# A nanobody against a gammaproteobacterial mRNA interferase

Target sequence, an mRNA interferase from Gammaproteobacteria (possibly one domain of it): MNRGDVYWVDLNPTQGSEINKQRPCVIVGATPINRARNTVVVVPLSTAARSRPPIVISVQCLGKQVAAICDQIRTVDKSRFMKSAGKLSTEDMDILDDSLRQILSL

Starting nanobody (VHH): EVQLVESGGGLVQAGGSLGLSCSASGLDFREYAIGWYRQAPGKQREFVARITFEGYTRYADTVKGRFTISRDNAKNTVYLQMNSLKPEDTAVYYCSSVSGDGGNYWGQGTLVTVSS

Structure prediction before any mutation:
Amino acid sequence: MNRGDVYWVDLNPTQGSEINKQRPCVIVGATPINRARNTVVVVPLSTAARSRPPIVISVQCLGKQVAAICDQIRTVDKSRFMKSAGKLSTEDMDILDDSLRQILSL
Amino acid sequence: EVQLVESGGGLVQAGGSLGLSCSASGLDFREYAIGWYRQAPGKQREFVARITFEGYTRYADTVKGRFTISRDNAKNTVYLQMNSLKPEDTAVYYCSSVSGDGGNYWGQGTLVTVSS
């Protein structure tokens, strides 16, 4: 699981009544940390959100334009990763990195 | 066409054991997490267990320590070993995986009945 990889992720509660669709998420955590821990830092993607830089940015994934919702950055347990869904381009990851620096005041 | 086919359901006494199988076809099995869900009559379908393509496992709290999920990639099959069965484990058990739009593929289900 490397930075820039995209996965379908089950974000449903462990204890819950509804089974919602899996969400695509891009890995933003550093690869050595991802390997060493049970959790991975991700940014969720959405087909429904409008681009609003720097918080919500447009990236190419799943054969189309989708939105990376940068302020929803979170950790996800590796047992929630359902299937690979591709990888963001280096260009899109550069834009995503810049957005994360801005929203995190780095 | 993706097909998930459950087998191994039946009637078993409380305290007993039962093994379920899920055979998958029409997908590259090695790339998918496969999970088990169950639905008792009049209740919502609930998560039971999952095994990822890298072998990470997750269990519902109600089955931890009693159920074990495993996979055999050579046979395109996921197994659910159920031990120390209780009447509240009575349900239709469904195998599931993610579809290309983020939804779920579902099997037809296999009935497990645990008698007192």
């Amino acid at each position: 699981m490397n930075r820039g990889d995209v996965y379908w992720v089950d974000l449903n509660p462990t204890q819950g009544s509804e089974i919602n669709k899996q969400r695509p998420c891009v890995i933003v955590g550093a690869t050595p940390i991802n390997r060493a821990r049970n959790t991975v830092v991700v940014v969720p993607l959405s087909t429904a959100a409008r681009s609003r830089p720097p918080i919500v940015i447009s990236v190419q994934c799943l054969g189309k334009q989708v939105a990376a919702i940068c302020d929803q950055i979170r950790t996800v347990d590796k047992s929630r990763f359902m299937k690979s869904a591709g990888k963001l381009s280096t260009e899109d990851m550069d834009i995503l990195d810049d957005s994360l620096r801005q929203i995190l005041s780095l | 066409e993706v097909q998930l086919v459950e087998s191994g359901g039946g009637l078993v006494q409380a305290g007993g054991s039962l093994g379920l199988s899920c055979s998958a076809s029409g997908l590259d099995f090695r790339e998918y997490a496969i999970g088990w869900y169950r639905q008792a009559p009049g209740k919502q379908r609930e998560f039971v267990a999952r095994i990822t393509f890298e072998g990470y496992t997750r269990y519902a709290d109600t089955v931890k320590g009693r159920f074990t999920i495993s996979r055999d990639n050579a046979k395109n099959t996921v197994y659910l070993q159920m031990n120390s069965l209780k009447p509240e484990d009575t349900a239709v058990y469904y195998c599931s995986s993610v579809s290309g739009d983020g939804g779920n593929y579902w099997g037809q289900g296999t009935l497990v009945t645990v008698s007192s």

The site comprised the target's strand residues Tyr7, Trp8 and Met82 to Ser84, a helical turn from Lys78 to Arg80, and loop residues including Asp10, Thr14, Ile19, Lys21 and Gln22. The nanobody's CDR1 lay along Met82 and Lys83, CDR2 covered the helical turn, CDR3 reached Trp8, Lys21 and Gln22, and the framework enclosed Ile19. Numbering is sequential along each chain and follows no antibody scheme.

All structures and binding effects here came from computation, not experiment. Each round made its changes in the working design, the best nanobody up to that point, and was compared with it.

## Round 1: Y56S and T57N

Y56S with T57N, both in CDR2, gave a large predicted loss. The binder's Tyr56 had rested against the target's Lys78 and Ser79, while Thr57 only grazed Ser79. The variant could not be placed reliably. Serine may have been too small to cover the helical turn, though the asparagine could also have contributed.

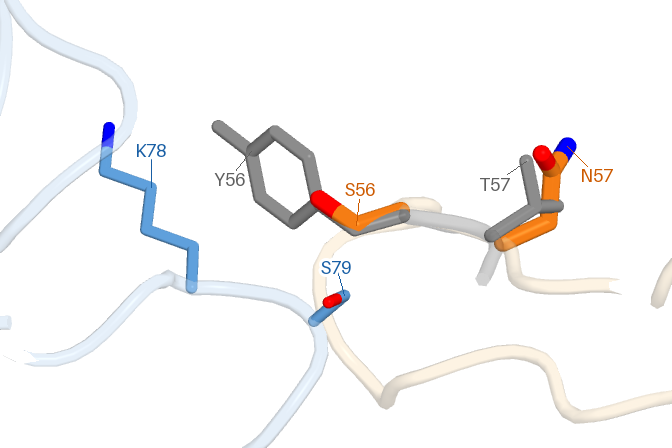
Y56S and T57N beside target Lys78 and Ser79, with old side chains in gray, new ones in orange and target residues in blue. Throughout, dashed lines are the polar contacts of just the one model drawn; the text goes by what most predictions agree on, which may be fewer bonds.

## Round 2: Y32L and G102R

With Y32L in CDR1 and G102R in CDR3, computed binding went down sharply, and no dependable complex emerged. Tyr32 had lain against the target's Lys83, and Gly102 had shared a backbone hydrogen bond with the target's Gln22. Leucine lacks a flat ring to lay along a lysine, and arginine may have crowded the close backbone approach.

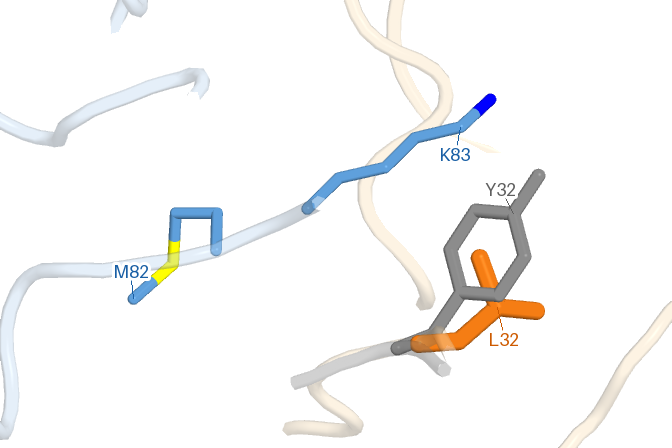
Y32L near target Met82 and Lys83.

## Round 3: Y32N and T57P

Y32N and T57P were computed to be unfavorable. Asn32 kept contact with the target's Lys83 and added a hydrogen bond, while Pro57, like threonine, only brushed Ser79. The binder's Glu31 gained a backbone bond to target Ser84 but lost its salt bridge with Lys83. The binder's Arg50 also lost its bond to the Ser79 backbone, and Asp101 its salt bridge with target Lys21. These losses apparently outweighed the new bonds.

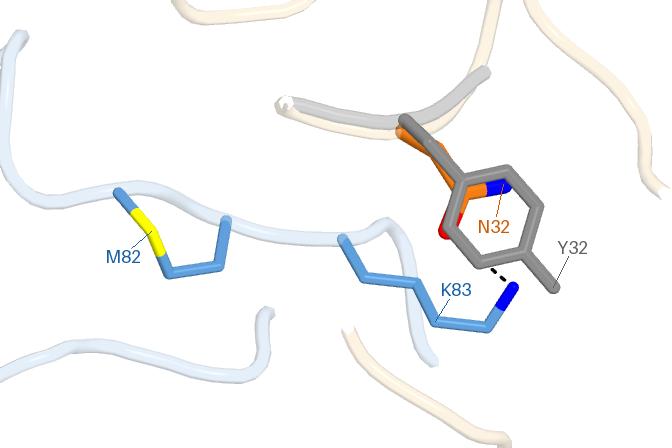
Y32N alongside target Met82 and Lys83.

## Round 4: V98L and S99T

Predicted affinity fell steeply with the CDR3 changes V98L and S99T. Val98 had nestled among the target's Trp8, Gln22 and Met82, with Ser99 at the edge of Trp8. Each replacement added only one carbon, yet the binding orientation became uncertain, suggesting that this stretch was sensitive to shape.

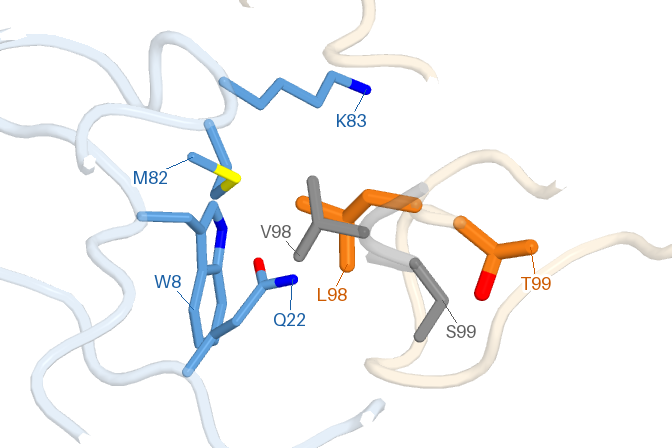
V98L and S99T with target Trp8, Gln22, Met82 and Lys83.

## Round 5: R30S and Y32N

The CDR1 pair R30S and Y32N brought a predicted loss. Position 30 had no lasting target contact as either residue. Asn32 again hydrogen-bonded to the target's Lys83, this time without packing against it, and the binder's Glu31 again lost its salt bridge. Framework Gln44 also packed less on target Ser17. The repeat suggested that asparagine was a poor substitute for the tyrosine ring.

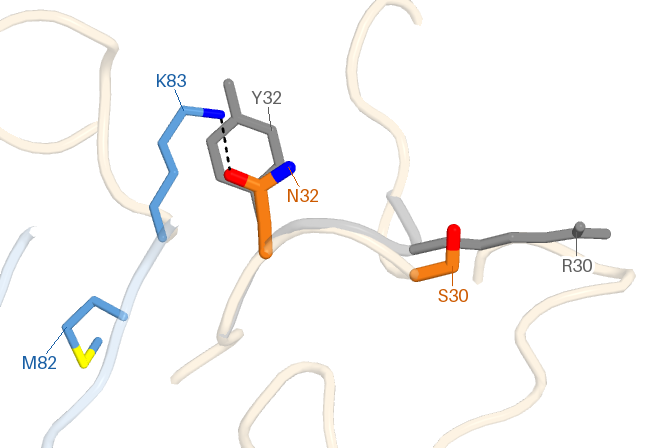
Y32N and R30S, with target Met82 and Lys83.

## Round 6: E31I and S99R

E31I and S99R were computed to be strongly unfavorable. Ile31 made a backbone bond to the target's Ser84 but could not pair with the charge of Lys83, and Arg99 lost serine's light touch on Trp8. The binder's Asp101 separated from target Lys21, while Gln44 and Arg50 lost packing on target Ser17 and Asp10. Removing an acid and adding a base may have suited this lysine-bearing surface poorly.

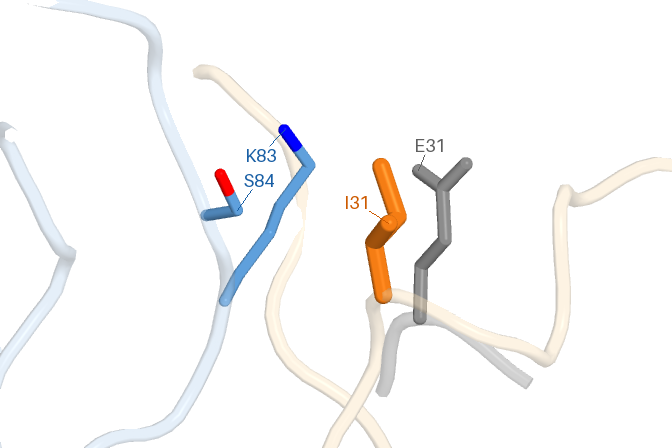
E31I next to target Lys83 and Ser84.

## Round 7: T52N and V98L

Computed binding went down with T52N in CDR2 and V98L in CDR3. Asn52 exchanged threonine's packing on the target's Ser79 for hydrogen bonds to the backbone of Lys78 and Phe81. Leu98 still met target Trp8 and Gln22 but lay against Lys83 instead of Met82. The binder's Arg50 lost its bond to the Ser79 backbone, and Asp101 its salt bridge, so the new residues may have disturbed the surrounding fit.

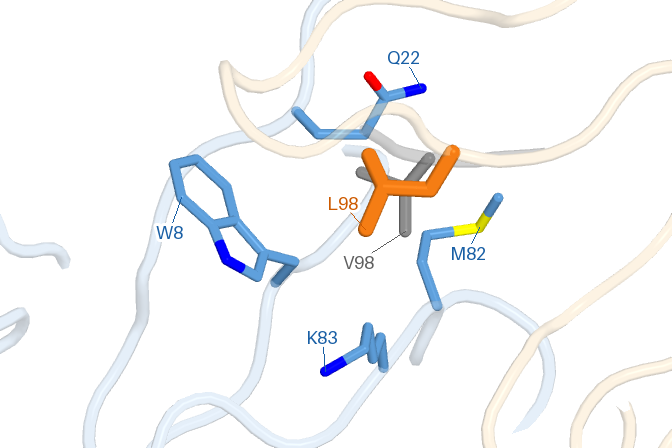
V98L among target Trp8, Gln22, Met82 and Lys83.

## Round 8: E31N and R58H

A large predicted loss followed E31N and R58H, and the variant had no convincing placement. Glu31 had paired with the target's Lys83. Arg58, in CDR2, had hydrogen-bonded to target Thr14 and Ser79 and packed on Ser79 and Arg80, despite sharing the latter's charge. Histidine probably lacked the reach to span these residues, and asparagine could not form a salt bridge.

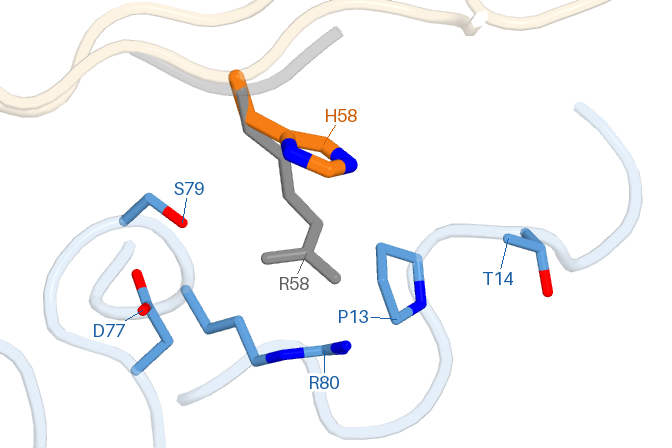
R58H with target Thr14, Asp77, Ser79 and Arg80.

## Round 9: Y56R and G100E

Predicted affinity rose with Y56R and G100E. Arg56 preserved tyrosine's packing on the target's Lys78 and Ser79 and added a hydrogen bond to Asn38, though it brought a positive charge near Lys78. Glu100, in CDR3, merely skimmed target Trp8, as glycine had. The new bond might have helped, as might a less flexible CDR3. Both changes entered the working design.

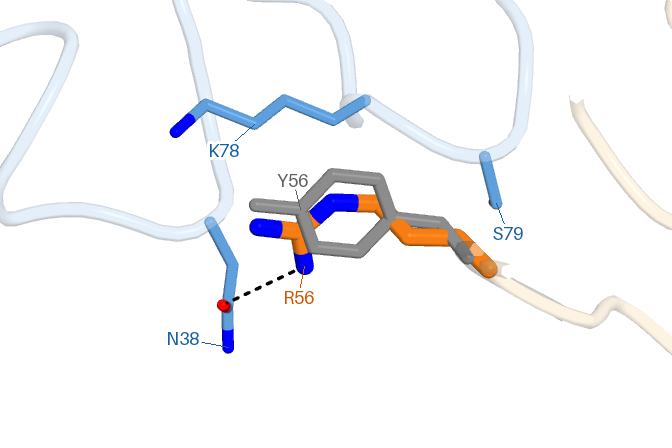
Y56R beside target Asn38, Lys78 and Ser79.

## Round 10: T52S and S99Y

T52S and S99Y sent computed binding far down, leaving the complex poorly defined. Thr52 had packed on the target's Ser79, and Ser99 had just reached Trp8. Serine at 52 removed a methyl group that may have supported that packing, while tyrosine at 99 may have been too bulky.

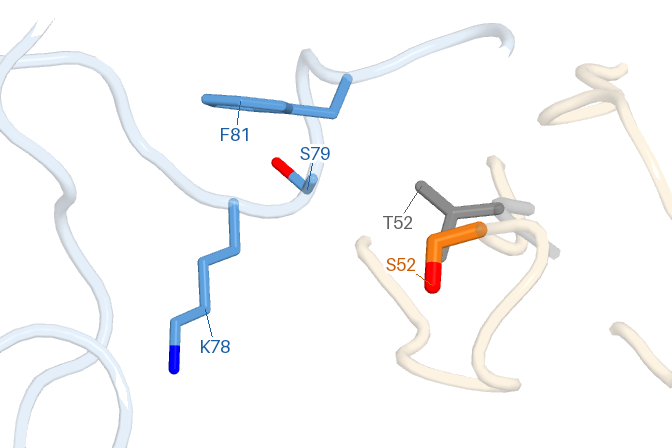
T52S near target Lys78, Ser79 and Phe81.

## Round 11: R56Y and E100D

R56Y and E100D left predicted affinity about level. The restored Tyr56 packed on the target's Lys78 and Ser79 and hydrogen-bonded to Lys78 instead of Asn38. Asp100 stayed marginal to target Trp8, and the binder's Val98 added contact with Lys83. This variant differed from the start only at 100, hinting that replacing glycine mattered in round 9, although the contacts did not show why. The working design kept Arg56 and Glu100.

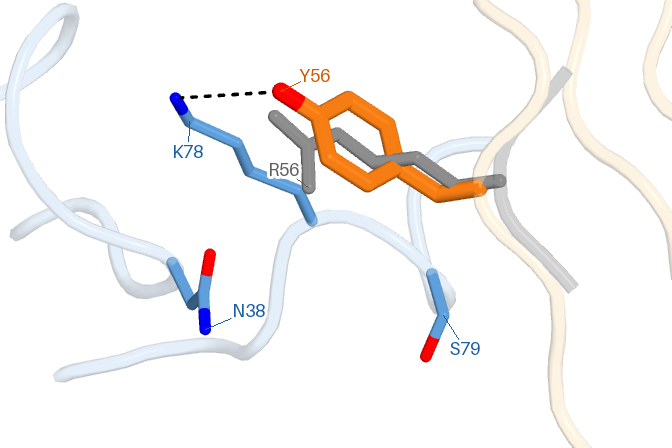
R56Y with target Asn38, Lys78 and Ser79.

## Round 12: R58K and V98L

Together, R58K and V98L were computed to be highly unfavorable, and no trustworthy binding mode was found. Lysine kept the charge at 58 but lacked the broad guanidinium group of the arginine that had linked the target's Thr14 and Ser79. Leucine again replaced the compact valine beside target Trp8 and Met82. Either could have upset the fit.

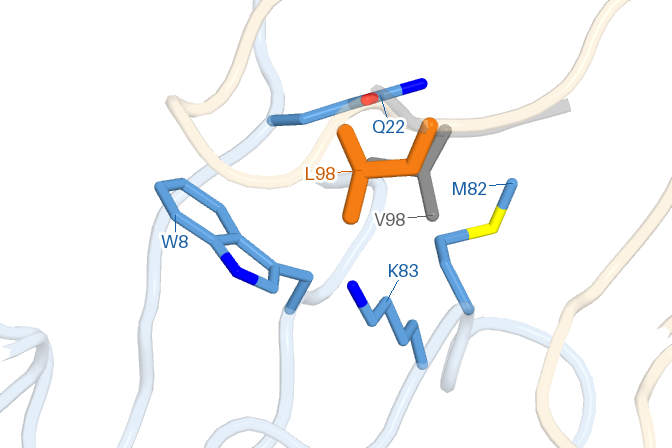
V98L amid target Trp8, Gln22, Met82 and Lys83.

## Round 13: R50S and V98T

R50S in CDR2 and V98T produced a large predicted loss. Arg50 had formed a salt bridge with the target's Asp10, packed on Asp10 and Met82, and bonded to the Ser79 backbone; serine held none of these. Thr98 hydrogen-bonded to target Gln22 but traded Met82 for Lys83. The nanobody shifted, its Phe53 leaving Phe81 and Lys83 and its Arg58 losing the bond to Thr14. Losing packing on Met82 from both positions may have loosened the center of the interface.

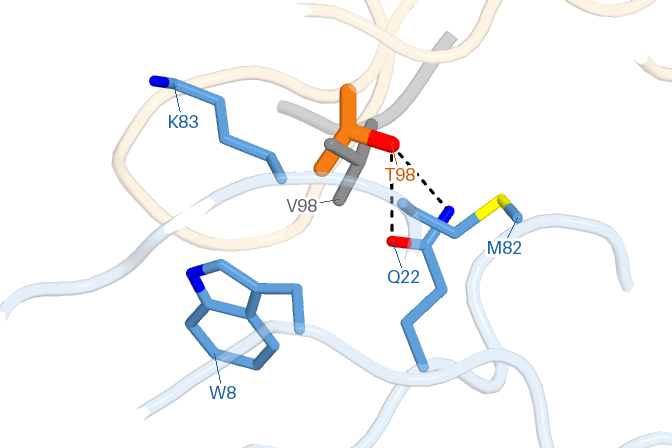
V98T facing target Trp8, Gln22, Met82 and Lys83.

## Round 14: R58T and D101L

Predicted affinity fell markedly with R58T and D101L, and the variant's position could not be established. Threonine was probably too short to replace Arg58 between the target's Thr14 and helical turn. Leucine, in turn, removed the negative charge through which Asp101 had held the target's Lys21.

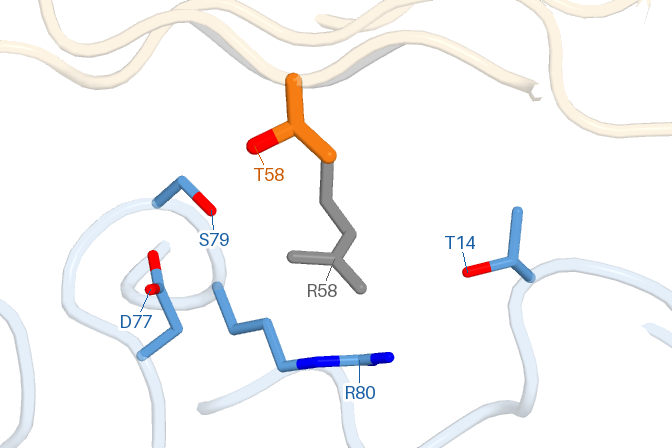
R58T, overlaid on the earlier design's pose, with target Thr14, Asp77, Ser79 and Arg80.

## Round 15: R50N and R56H

R50N and R56H yielded a predicted gain. Asn50 kept the hydrogen bond to the target's Ser79 backbone while giving up Asp10 and Met82. The binder's Arg58 took over the Asp10 salt bridge, releasing its own bond to Ser79. His56 still packed on target Lys78 and Ser79, without the Asn38 bond or the like-charge clash, and Val98 added contact with Lys83. Less positive charge near the basic helical turn, with Asp10 still paired, could explain the result. Both changes were carried forward.

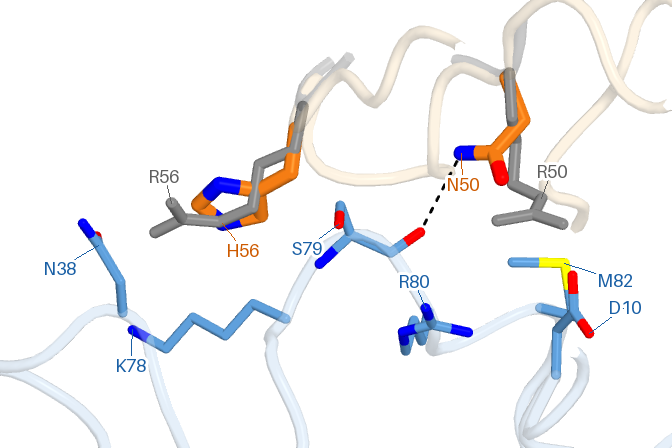
R50N and R56H with target Asp10, Asn38, Lys78, Ser79, Arg80 and Met82.

## Round 16: E31V and A33N

The CDR1 changes E31V and A33N caused a steep drop in computed binding, with no well-determined complex. Ala33 had packed on the target's Met82 and shared a backbone hydrogen bond with it. Asparagine may have been too large for so close an approach, while valine at 31 removed the charge partner of target Lys83.

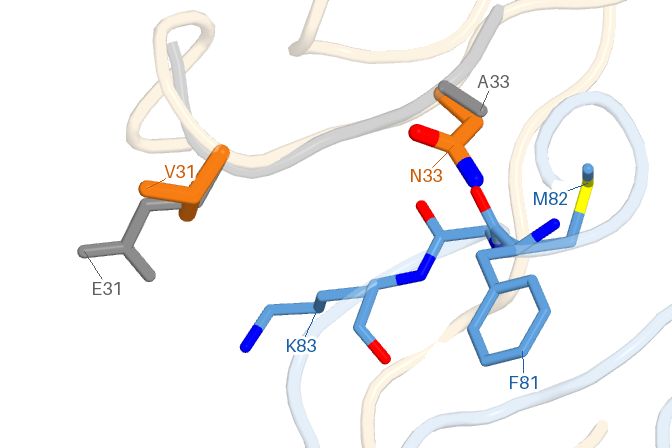
A33N and E31V, overlaid on the earlier design's pose, with target Phe81, Met82 and Lys83.

## Round 17: E31D and E100K

Computed binding was essentially unchanged by E31D and E100K. The shorter Asp31 lost the salt bridge and made only glancing contact with the target's Met82, Lys83 and Ser84. Lys100 remained at the fringe of target Trp8. Unless the effects cancelled, neither that salt bridge nor an acid at 100 was essential. The working design retained both glutamates.

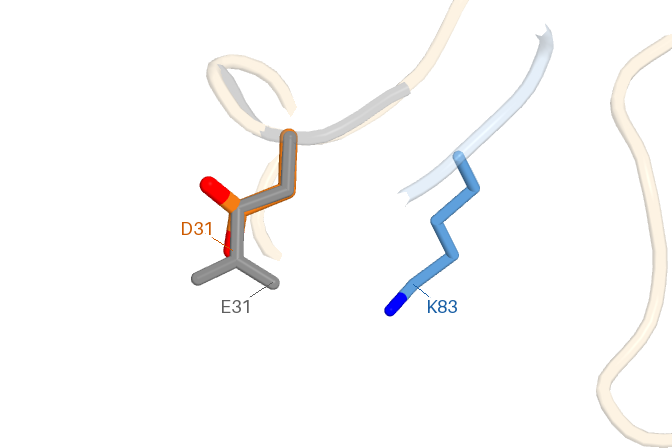
E31D next to target Lys83.

## Round 18: F53Y and Y59T

Predicted affinity fell with F53Y and Y59T. Phe53 had packed among the target's Tyr7, Phe81, Met82 and Lys83, but tyrosine made no sustained contact, perhaps because its hydroxyl fitted poorly in this largely nonpolar patch. Thr59 lost tyrosine's faint contact with target Thr14, and the neighboring Arg58 lost its bond to Thr14 and its packing on Ser79.

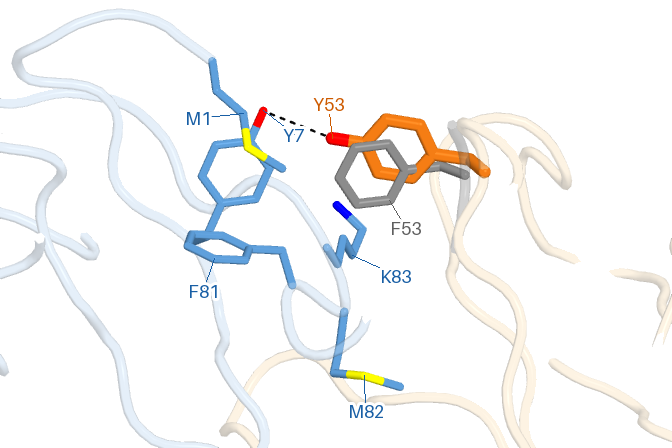
F53Y with target Met1, Tyr7, Phe81, Met82 and Lys83.

## The final design: R50N, Y56H and G100E

The best design was that of round 15, with Glu100 inherited from round 9. It had a confidently modelled interface and higher predicted affinity than the start.

Final sequence: EVQLVESGGGLVQAGGSLGLSCSASGLDFREYAIGWYRQAPGKQREFVANITFEGHTRYADTVKGRFTISRDNAKNTVYLQMNSLKPEDTAVYYCSSVSEDGGNYWGQGTLVTVSS

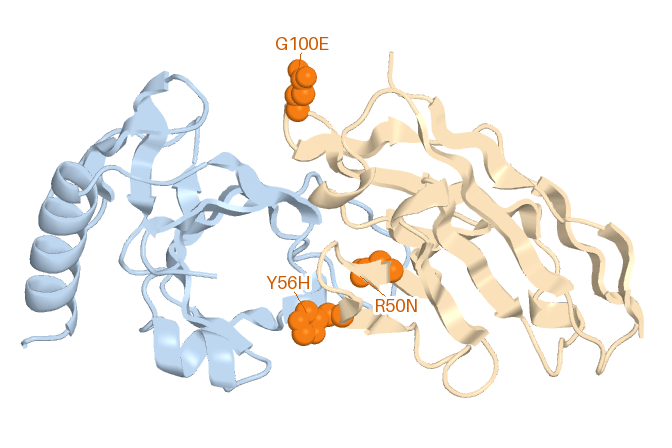
The final complex, with the target in pale blue, the binder in pale orange and side chains that differ from the start as orange spheres.

## What the predictions favored

Changes came in pairs, so preferences at single positions remain inferences. Around the target's Tyr7, Trp8 and Phe81 to Lys83, the predictions favored close, mostly nonpolar packing: a small Ala33, an aromatic Tyr32, a Phe53 without a hydroxyl and a compact Val98. Every variant with leucine or threonine at 98, or anything larger than serine at 99, was computed to be unfavorable.

At the target's helical turn, they favored Thr52, Asn50 bonded to the Ser79 backbone, and a side chain at 56 large enough to cover Lys78 and Ser79, whether histidine, tyrosine or arginine. Arg58 linked this turn to target Asp10 and Thr14, and all variants replacing it, even with lysine, gave large predicted losses.

At the edges, the best design kept Asp101 paired with target Lys21, Gly102 against the Gln22 backbone, and an acid at 31 near Lys83. Position 100 accepted either charge. Framework Tyr37, Arg45 and Trp106 surrounded target Ile19 but were never varied. Overall, the predictions argued against adding bulk where the backbones met, and against trading established packing or several existing bonds for a new hydrogen bond.